Student: The target is the flagellar protein FliS from Planctomycetota: MSQLGIYRKQSLSGGWTRIEMLVQIYDRAIASLDICCDALANGDNSLFSRHLIISQKAIVALHAGLKPEEDEVAYNVARLLHFVVVSIGEGRFADASRILKQLRSGFAAIIEEANQLEREGKIPAMASHDSYQSTA

The starting nanobody, numbered sequentially, is: EVQLVESGGGLVQTGGSLRLSCTASGSISIFLEMGWYRQVPGTQYELVAGIILDDITHYEDSVKGRFTISRDNAKNTLYLQMNSLKPEDTGMYYCAGLNPVTLRTSWGQGTQVTVSS

In silico complex, binder last:
């Protein structure tokens, strides 16, 4: 019972691009939160406001792709994403970024394993209808 | 496998205090988050307080200002200081650690907290 089970099922259903897209959404949120920190330090309110919105939209997309009622890992990720949103609302952008970085590293670690299983033919190459557009 | 053992529960009157301890069989710094959950029988577990990445604390709204989570890495121990206890705080309290790789929770056996009127 591993985190990999969720990602392998998604990969089998929609291919590796969905997991890679998930990691890219994490990266976008992280980068924008780090920019928020720098923009505040430099007094650049326009840059701050723009990246605040970008980070919030990315985090909403990450949260929307979870089904916390169906899986323990999805529940834990959703709960942590909720706390990230709370932290952002309280101005704790560095805390939010650090949490996202840990979550991102966990997902990134399994991308290569999932890609290898697909290359070896141990994961069916054909997509199923339940996998299309099932993740954010 | 790191095992978690809670202690410090008991019966206390409204307005009283308790300090819960959770001792780990290994390093608690391996967890992404350590926290305290509680459950009234027949209900879902509810996160009471957590500490993420050693220093990011958060609390359920109903306990903010009354409860304090802390940790001592040298002793592999997590604490929950509970002040101004209310009957609504009654429940079984569980220590929990979130694995950073699997994102699954390791649970202790629980310690009963009962707050009388």
């Amino acid at each position: 019972m591993s985190q990999l089970g969720i990602y392998r099922k998604q990969s089998l259903s929609g291919g590796w691009t969905r997991i890679e897209m998930l990691v890219q959404i994490y990266d976008r949120a992280i980068a924008s939160l780090d920019i928020c920190c720098d923009a505040l330090a430099n007094g650049d309110n326009s840059l701050f406001s723009r990246h605040l919105i970008i980070s919030q939209k990315a985090i909403v997309a990450l949260h929307a792709g979870l089904k916390p009622e169906e899986d323990e890992v999805a529940y834990n990720v959703a709960r942590l994403l909720h706390f990230v949103v709370v932290s952002i609302g309280e101005g704790r952008f560095a805390d939010a970024s650090r949490i996202l970085k840990q979550l991102r590293s966990g997902f990134a670690a399994i991308i290569e394993e999932a890609n290898q299983l697909e290359r070896e033919g141990k994961i069916p190459a054909m997509a199923s209808h339940d996998s299309y557009q099932s993740t954010a | 496998e790191v095992q978690l053992v809670e202690s410090g529960g008991g019966l206390v009157q409204t307005g009283g205090s308790l300090r819960l301890s959770c001792t780990a069989s290994g390093s608690i710094s391996i967890f992404l988050e350590m926290g305290w959950y509680r459950q009234v029988p027949g209900t879902q577990y509810e996160l009471v307080a957590g500490i993420i990445l050693d220093d990011i604390t958060h609390y359920e709204d109903s306990v903010k200002g009354r409860f304090t989570i802390s940790r001592d890495n040298a002793k592999n121990t997590l604490y929950l200081q509970m002040n101004s206890l209310k009957p609504e705080d009654t429940g079984m309290y569980y220590c929990a650690g979130l694995n950073p790789v699997t994102l699954r929770t390791s649970w202790g056996q629980g310690t009963q907290v009962t707050v009388s009127s």

Tutor: All structures and effects on binding here come from computation, not experiment.

Student: What does T102→S in the binder's CDR3 do?

Tutor: Computed binding hardly moves. Threonine and serine both only graze the target's Q3 and V73, so the missing methyl group seems to matter little. The starting design remains the baseline.

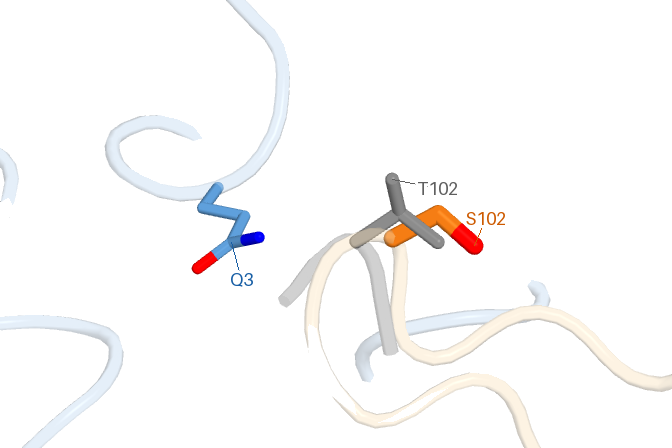
T102→S near the target's Q3, with the old side chain in gray, the new one in orange and target residues in blue. The close-ups each come from a single predicted structure, whose polar contacts are dashed; some don't hold up in repeat predictions, and the text doesn't count them.

Student: What about L32→Y, L53→G, T57→K and T105→Y together?

Tutor: The modelled interaction gets much weaker, and the mutant cannot be placed reliably. In the baseline, L32 rests against the target's Q102, L53 against R98, I99 and Q102, and T105 makes a backbone hydrogen bond to E72. T57 only brushes the target. No single mutation can be blamed.

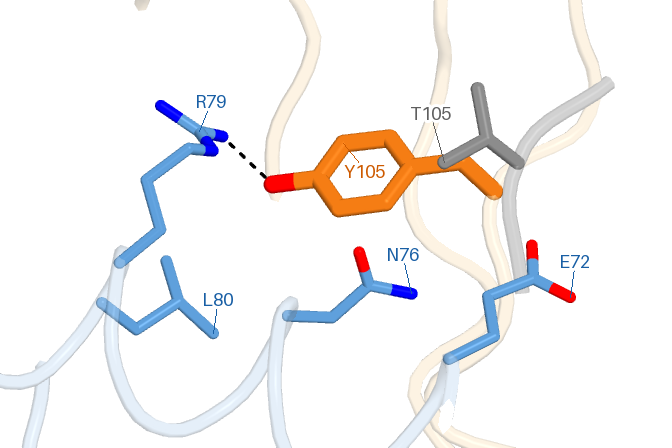
T105→Y with the target's E72, N76, R79 and L80.

Student: And N99→H in CDR3?

Tutor: Computed binding goes up, and this becomes the baseline. Neither residue touches the target consistently, and the binder's L103 loses its packing against target Q3, so the contacts don't explain the gain.

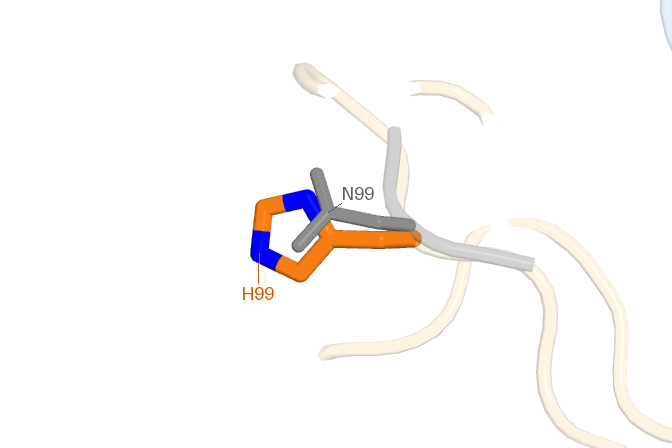
N99→H, with no target residue close enough to show.

Student: How does I56→S in CDR2 fare?

Tutor: It is strongly disfavored by the calculation. Isoleucine lies against the target's F83, D95, R98 and I99, while serine keeps only F83. The binder's L53 also loses Q102. Serine is probably too short to cover this patch.

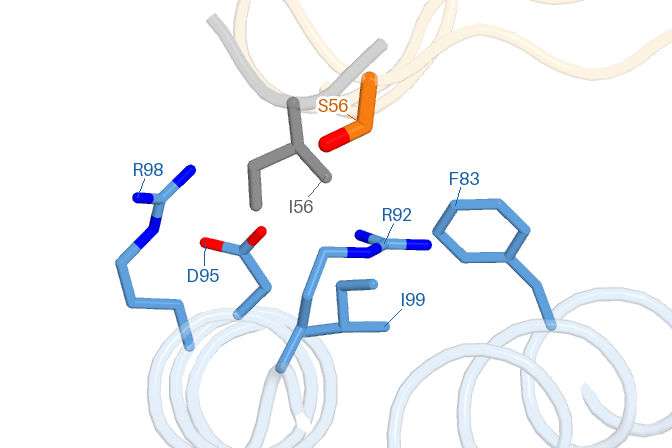
I56→S with the target's F83, R92, D95, R98 and I99.

Student: What happens with V101→R in CDR3?

Tutor: The predicted effect is neutral. Both residues hydrogen-bond to the target's Q3 through the backbone, which needs no particular side chain. A salt bridge appears between binder K64 and target E90, without evident benefit.

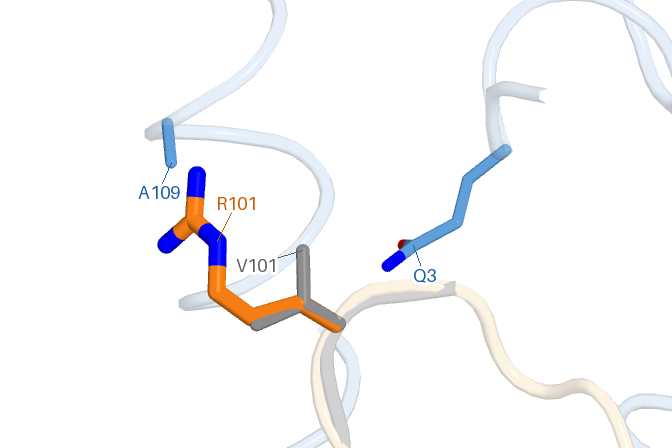
V101→R with the target's Q3 and A109.

Student: And P100→K next door?

Tutor: That is predicted to strengthen binding, so it joins N99→H in the baseline. Proline barely reaches the target's Q102, whereas the long lysine packs against it. This may outweigh losses at target R79, which gives up a hydrogen bond with binder Y37 and packing with L47.

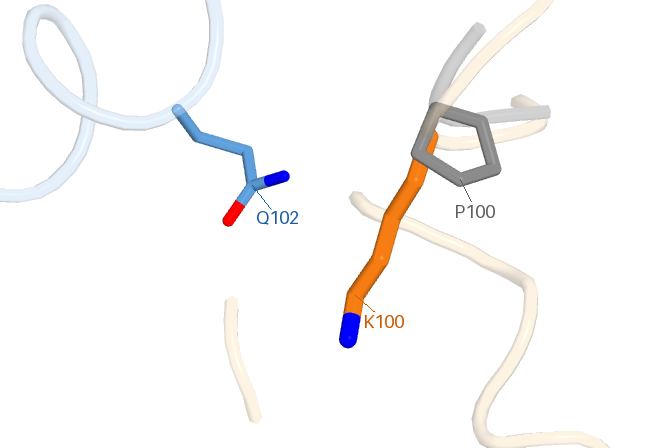
P100→K with the target's Q102.

Student: What does V101→R do with K100 beside it?

Tutor: Again, computed binding is about level. Valine's backbone bond to target Q3 gives way to a glancing contact, suggesting that the bond contributes little. V101 stays.

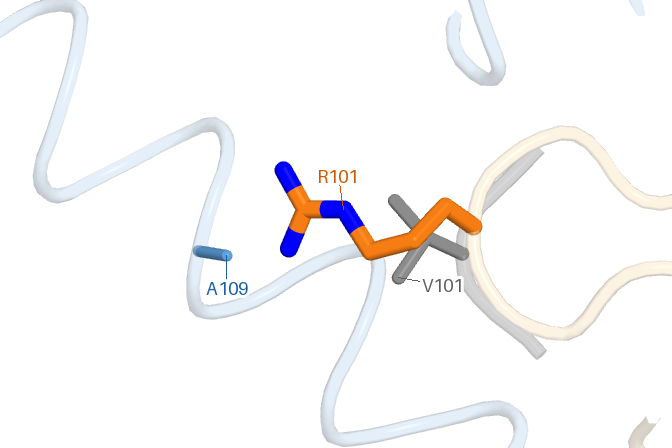
V101→R with the target's A109.

Student: What about combining I30→N, E33→Y, L53→G and H58→A?

Tutor: Computed binding goes down sharply, with no dependable pose. I30 has no lasting target contact, but the other mutations remove the side chains that pair with the target's R79, pack against R98 and Q102, and lean on F83. L53→G appears in both mutants that lack a reliable pose, but never alone, so its share is unknown.

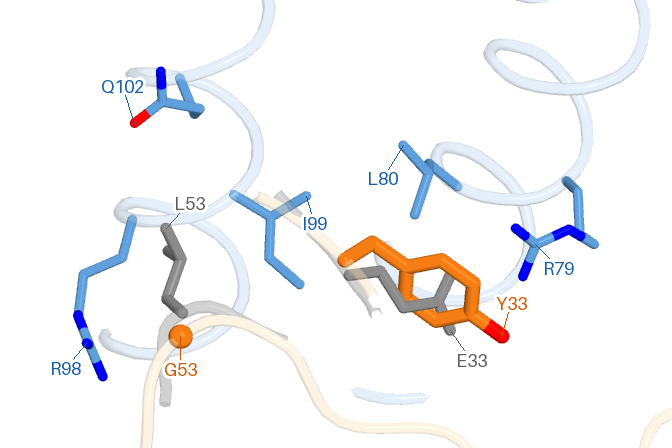
E33→Y and L53→G laid onto the baseline pose, with the target's R79, L80, R98, I99 and Q102.

Student: How about I56→Q?

Tutor: The modelled interaction is about as strong as before, and I56 stays. Glutamine loses the target's F83 and R98 but still packs against D95 and I99, and hydrogen-bonds to the D95 backbone. Binder L53 also picks up I99. A polar residue apparently works here if it reaches that surface.

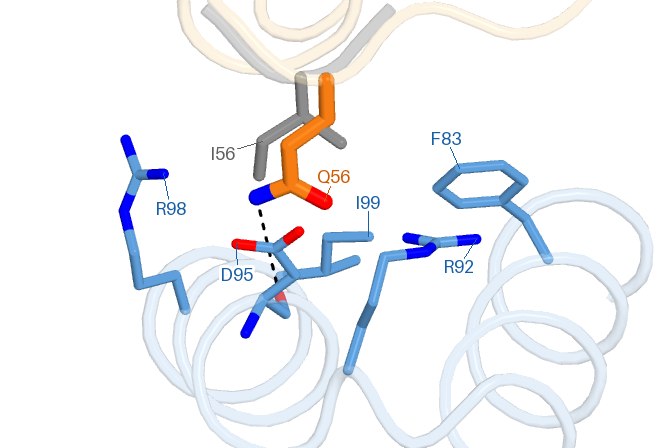
I56→Q with the target's F83, R92, D95, R98 and I99.

Student: And L103→M in the binder's CDR3?

Tutor: The calculation shows no real preference, so leucine remains. Methionine keeps the packing against the target's V73 and L103 and the backbone bond to N76, and adds packing with N76 and V77. More contact doesn't automatically improve the prediction.

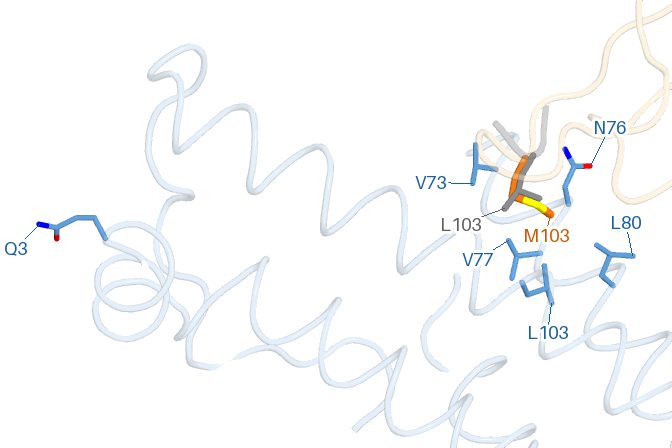
Binder L103→M with the target's Q3, V73, N76, V77, L80 and L103.

Student: What does I28→L in CDR1 do?

Tutor: Predicted binding is essentially unchanged, as is the baseline. Neither side chain settles against the target, although binder L32 gains contact with target L103.

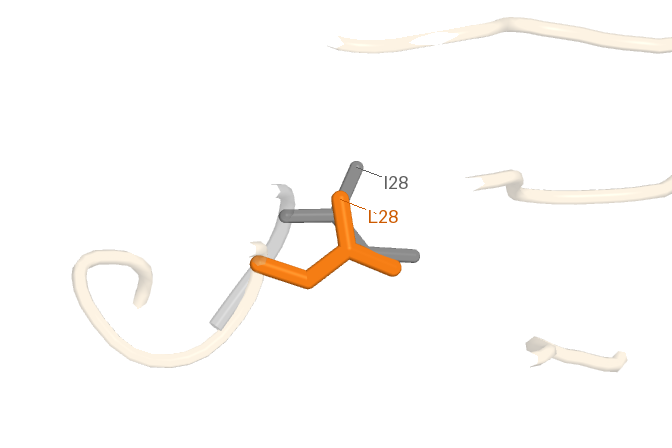
I28→L, with no target residue within drawing range.

Student: And L98→I in CDR3?

Tutor: The predicted effect is negligible, and L98 stays. Isoleucine keeps the target's N76 but loses L80. Meanwhile binder I52 picks up L80 and Y37 regains its hydrogen bond to R79, which may compensate.

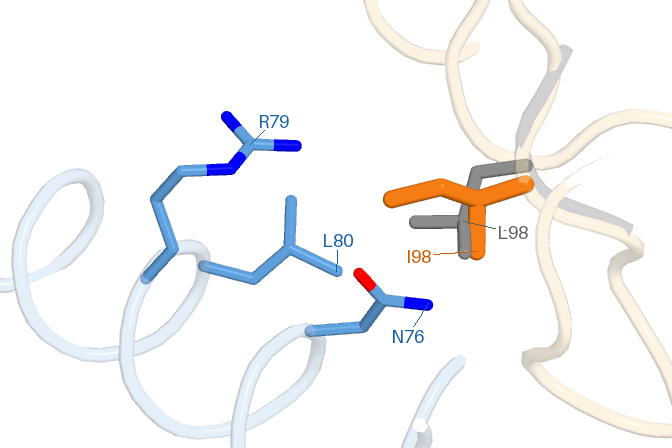
L98→I with the target's N76, R79 and L80.

Student: What happens with I56→R?

Tutor: It is predicted to weaken binding. The pose shifts, and arginine hydrogen-bonds to the target's Q24 instead of packing against F83, D95, R98 and I99. Binder L32 loses L80, and L53 loses Q102. A long, positive side chain may fit poorly beside the target's R98.

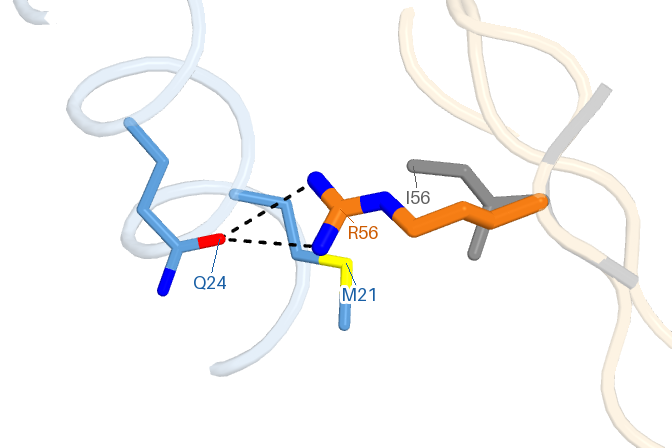
I56→R with the target's M21 and Q24, the old binder laid onto the new pose.

Student: How does L53→D in CDR2 compare?

Tutor: Computed binding holds steady, so L53 remains. Leucine packs against the target's R98 and Q102, while aspartate forms a salt bridge with the former and a hydrogen bond with the latter. Binder T57 also gains a backbone bond to R92. Polar pairing seems a fair exchange for packing here.

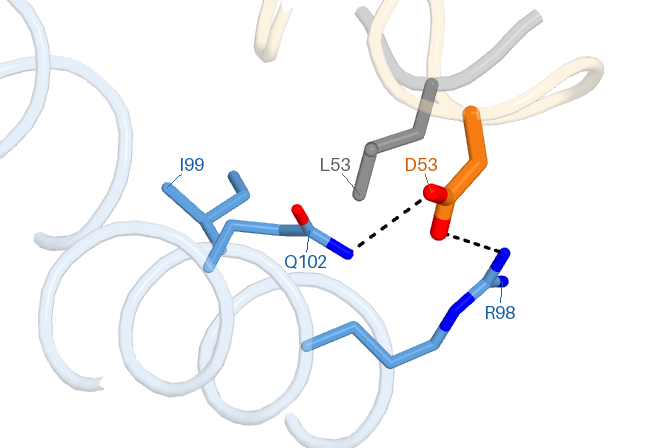
L53→D with the target's R98, I99 and Q102.

Student: What about I28→L, T57→I, T102→R and L103→F together?

Tutor: The modelled interaction gets stronger, and all four enter the baseline. Where T102 only skimmed the target's Q3 and V73, arginine forms a salt bridge with E113. Phenylalanine keeps leucine's contacts with target V73, L103 and N76, and extends to V77, G106 and F107, a largely nonpolar surface suited to an aromatic ring. L28 and I57 have no steady target contact. R102 and F103 are therefore plausible contributors, but neither is tested alone.

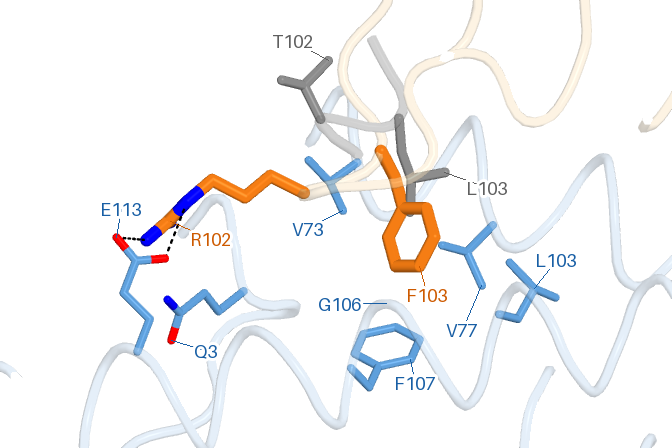
Binder L103→F and T102→R with the target's Q3, V73, V77, L103, G106, F107 and E113.

Student: And D55→W in CDR2?

Tutor: The predicted effect is strongly negative, so D55 stays. Aspartate forms a salt bridge with the target's R98, whereas tryptophan only packs against it. A new hydrogen bond from binder T105 to E72 doesn't make up the difference. Losing the charge pair is a likely cause, though added bulk could contribute.

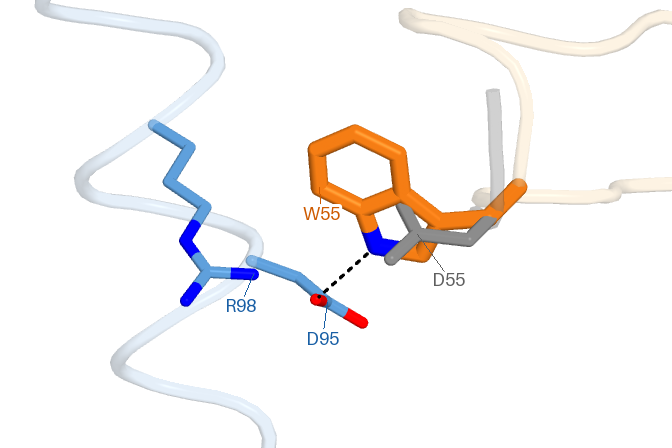
D55→W with the target's D95 and R98.

Student: Which design comes out best overall?

Tutor: The one carrying I28→L, T57→I, N99→H, P100→K, T102→R and L103→F. Its modelled interface is confident, and its computed binding is far stronger than at the start: EVQLVESGGGLVQTGGSLRLSCTASGSLSIFLEMGWYRQVPGTQYELVAGIILDDIIHYEDSVKGRFTISRDNAKNTLYLQMNSLKPEDTGMYYCAGLHKVRFRTSWGQGTQVTVSS

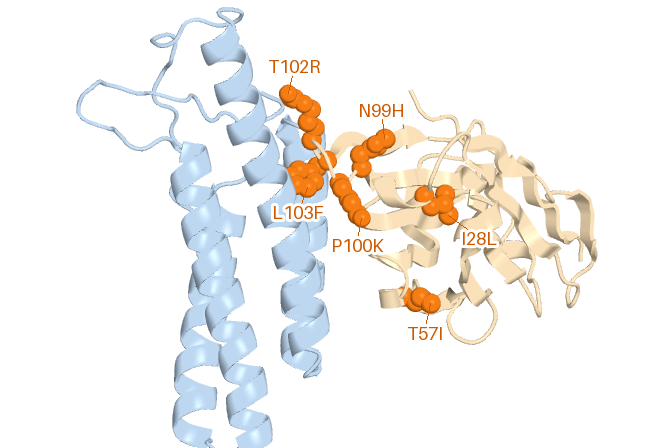
The final complex, with the target in pale blue, the binder in pale orange and side chains that differ from the start as orange spheres.

Student: So what does this target want from a binder?

Tutor: The predictions favor nonpolar packing on its helices, supported by complementary charges. Binder I52, I56 and H58 cover the patch around target F83 and I99, while L32 and L98 meet L80. Position 56 seems to need a medium-sized side chain reaching D95 and I99, either isoleucine or glutamine. Position 53 accepts leucine or aspartate against R98 and Q102.

Acidic side chains suit the target's arginines, with binder D55 facing R98 and E33 facing R79, though E33 is never changed alone. In CDR3, the calculation favors H99, K100 and a combination that includes R102 facing target E113 and an aromatic F103 against V73, V77 and F107. Backbone hydrogen bonds from binder 103 and 105 tie that loop to N76 and E72.

The predictions argue against serine or arginine at 56, tryptophan at 55, and replacing several contacting side chains across CDR1 and CDR2 at once.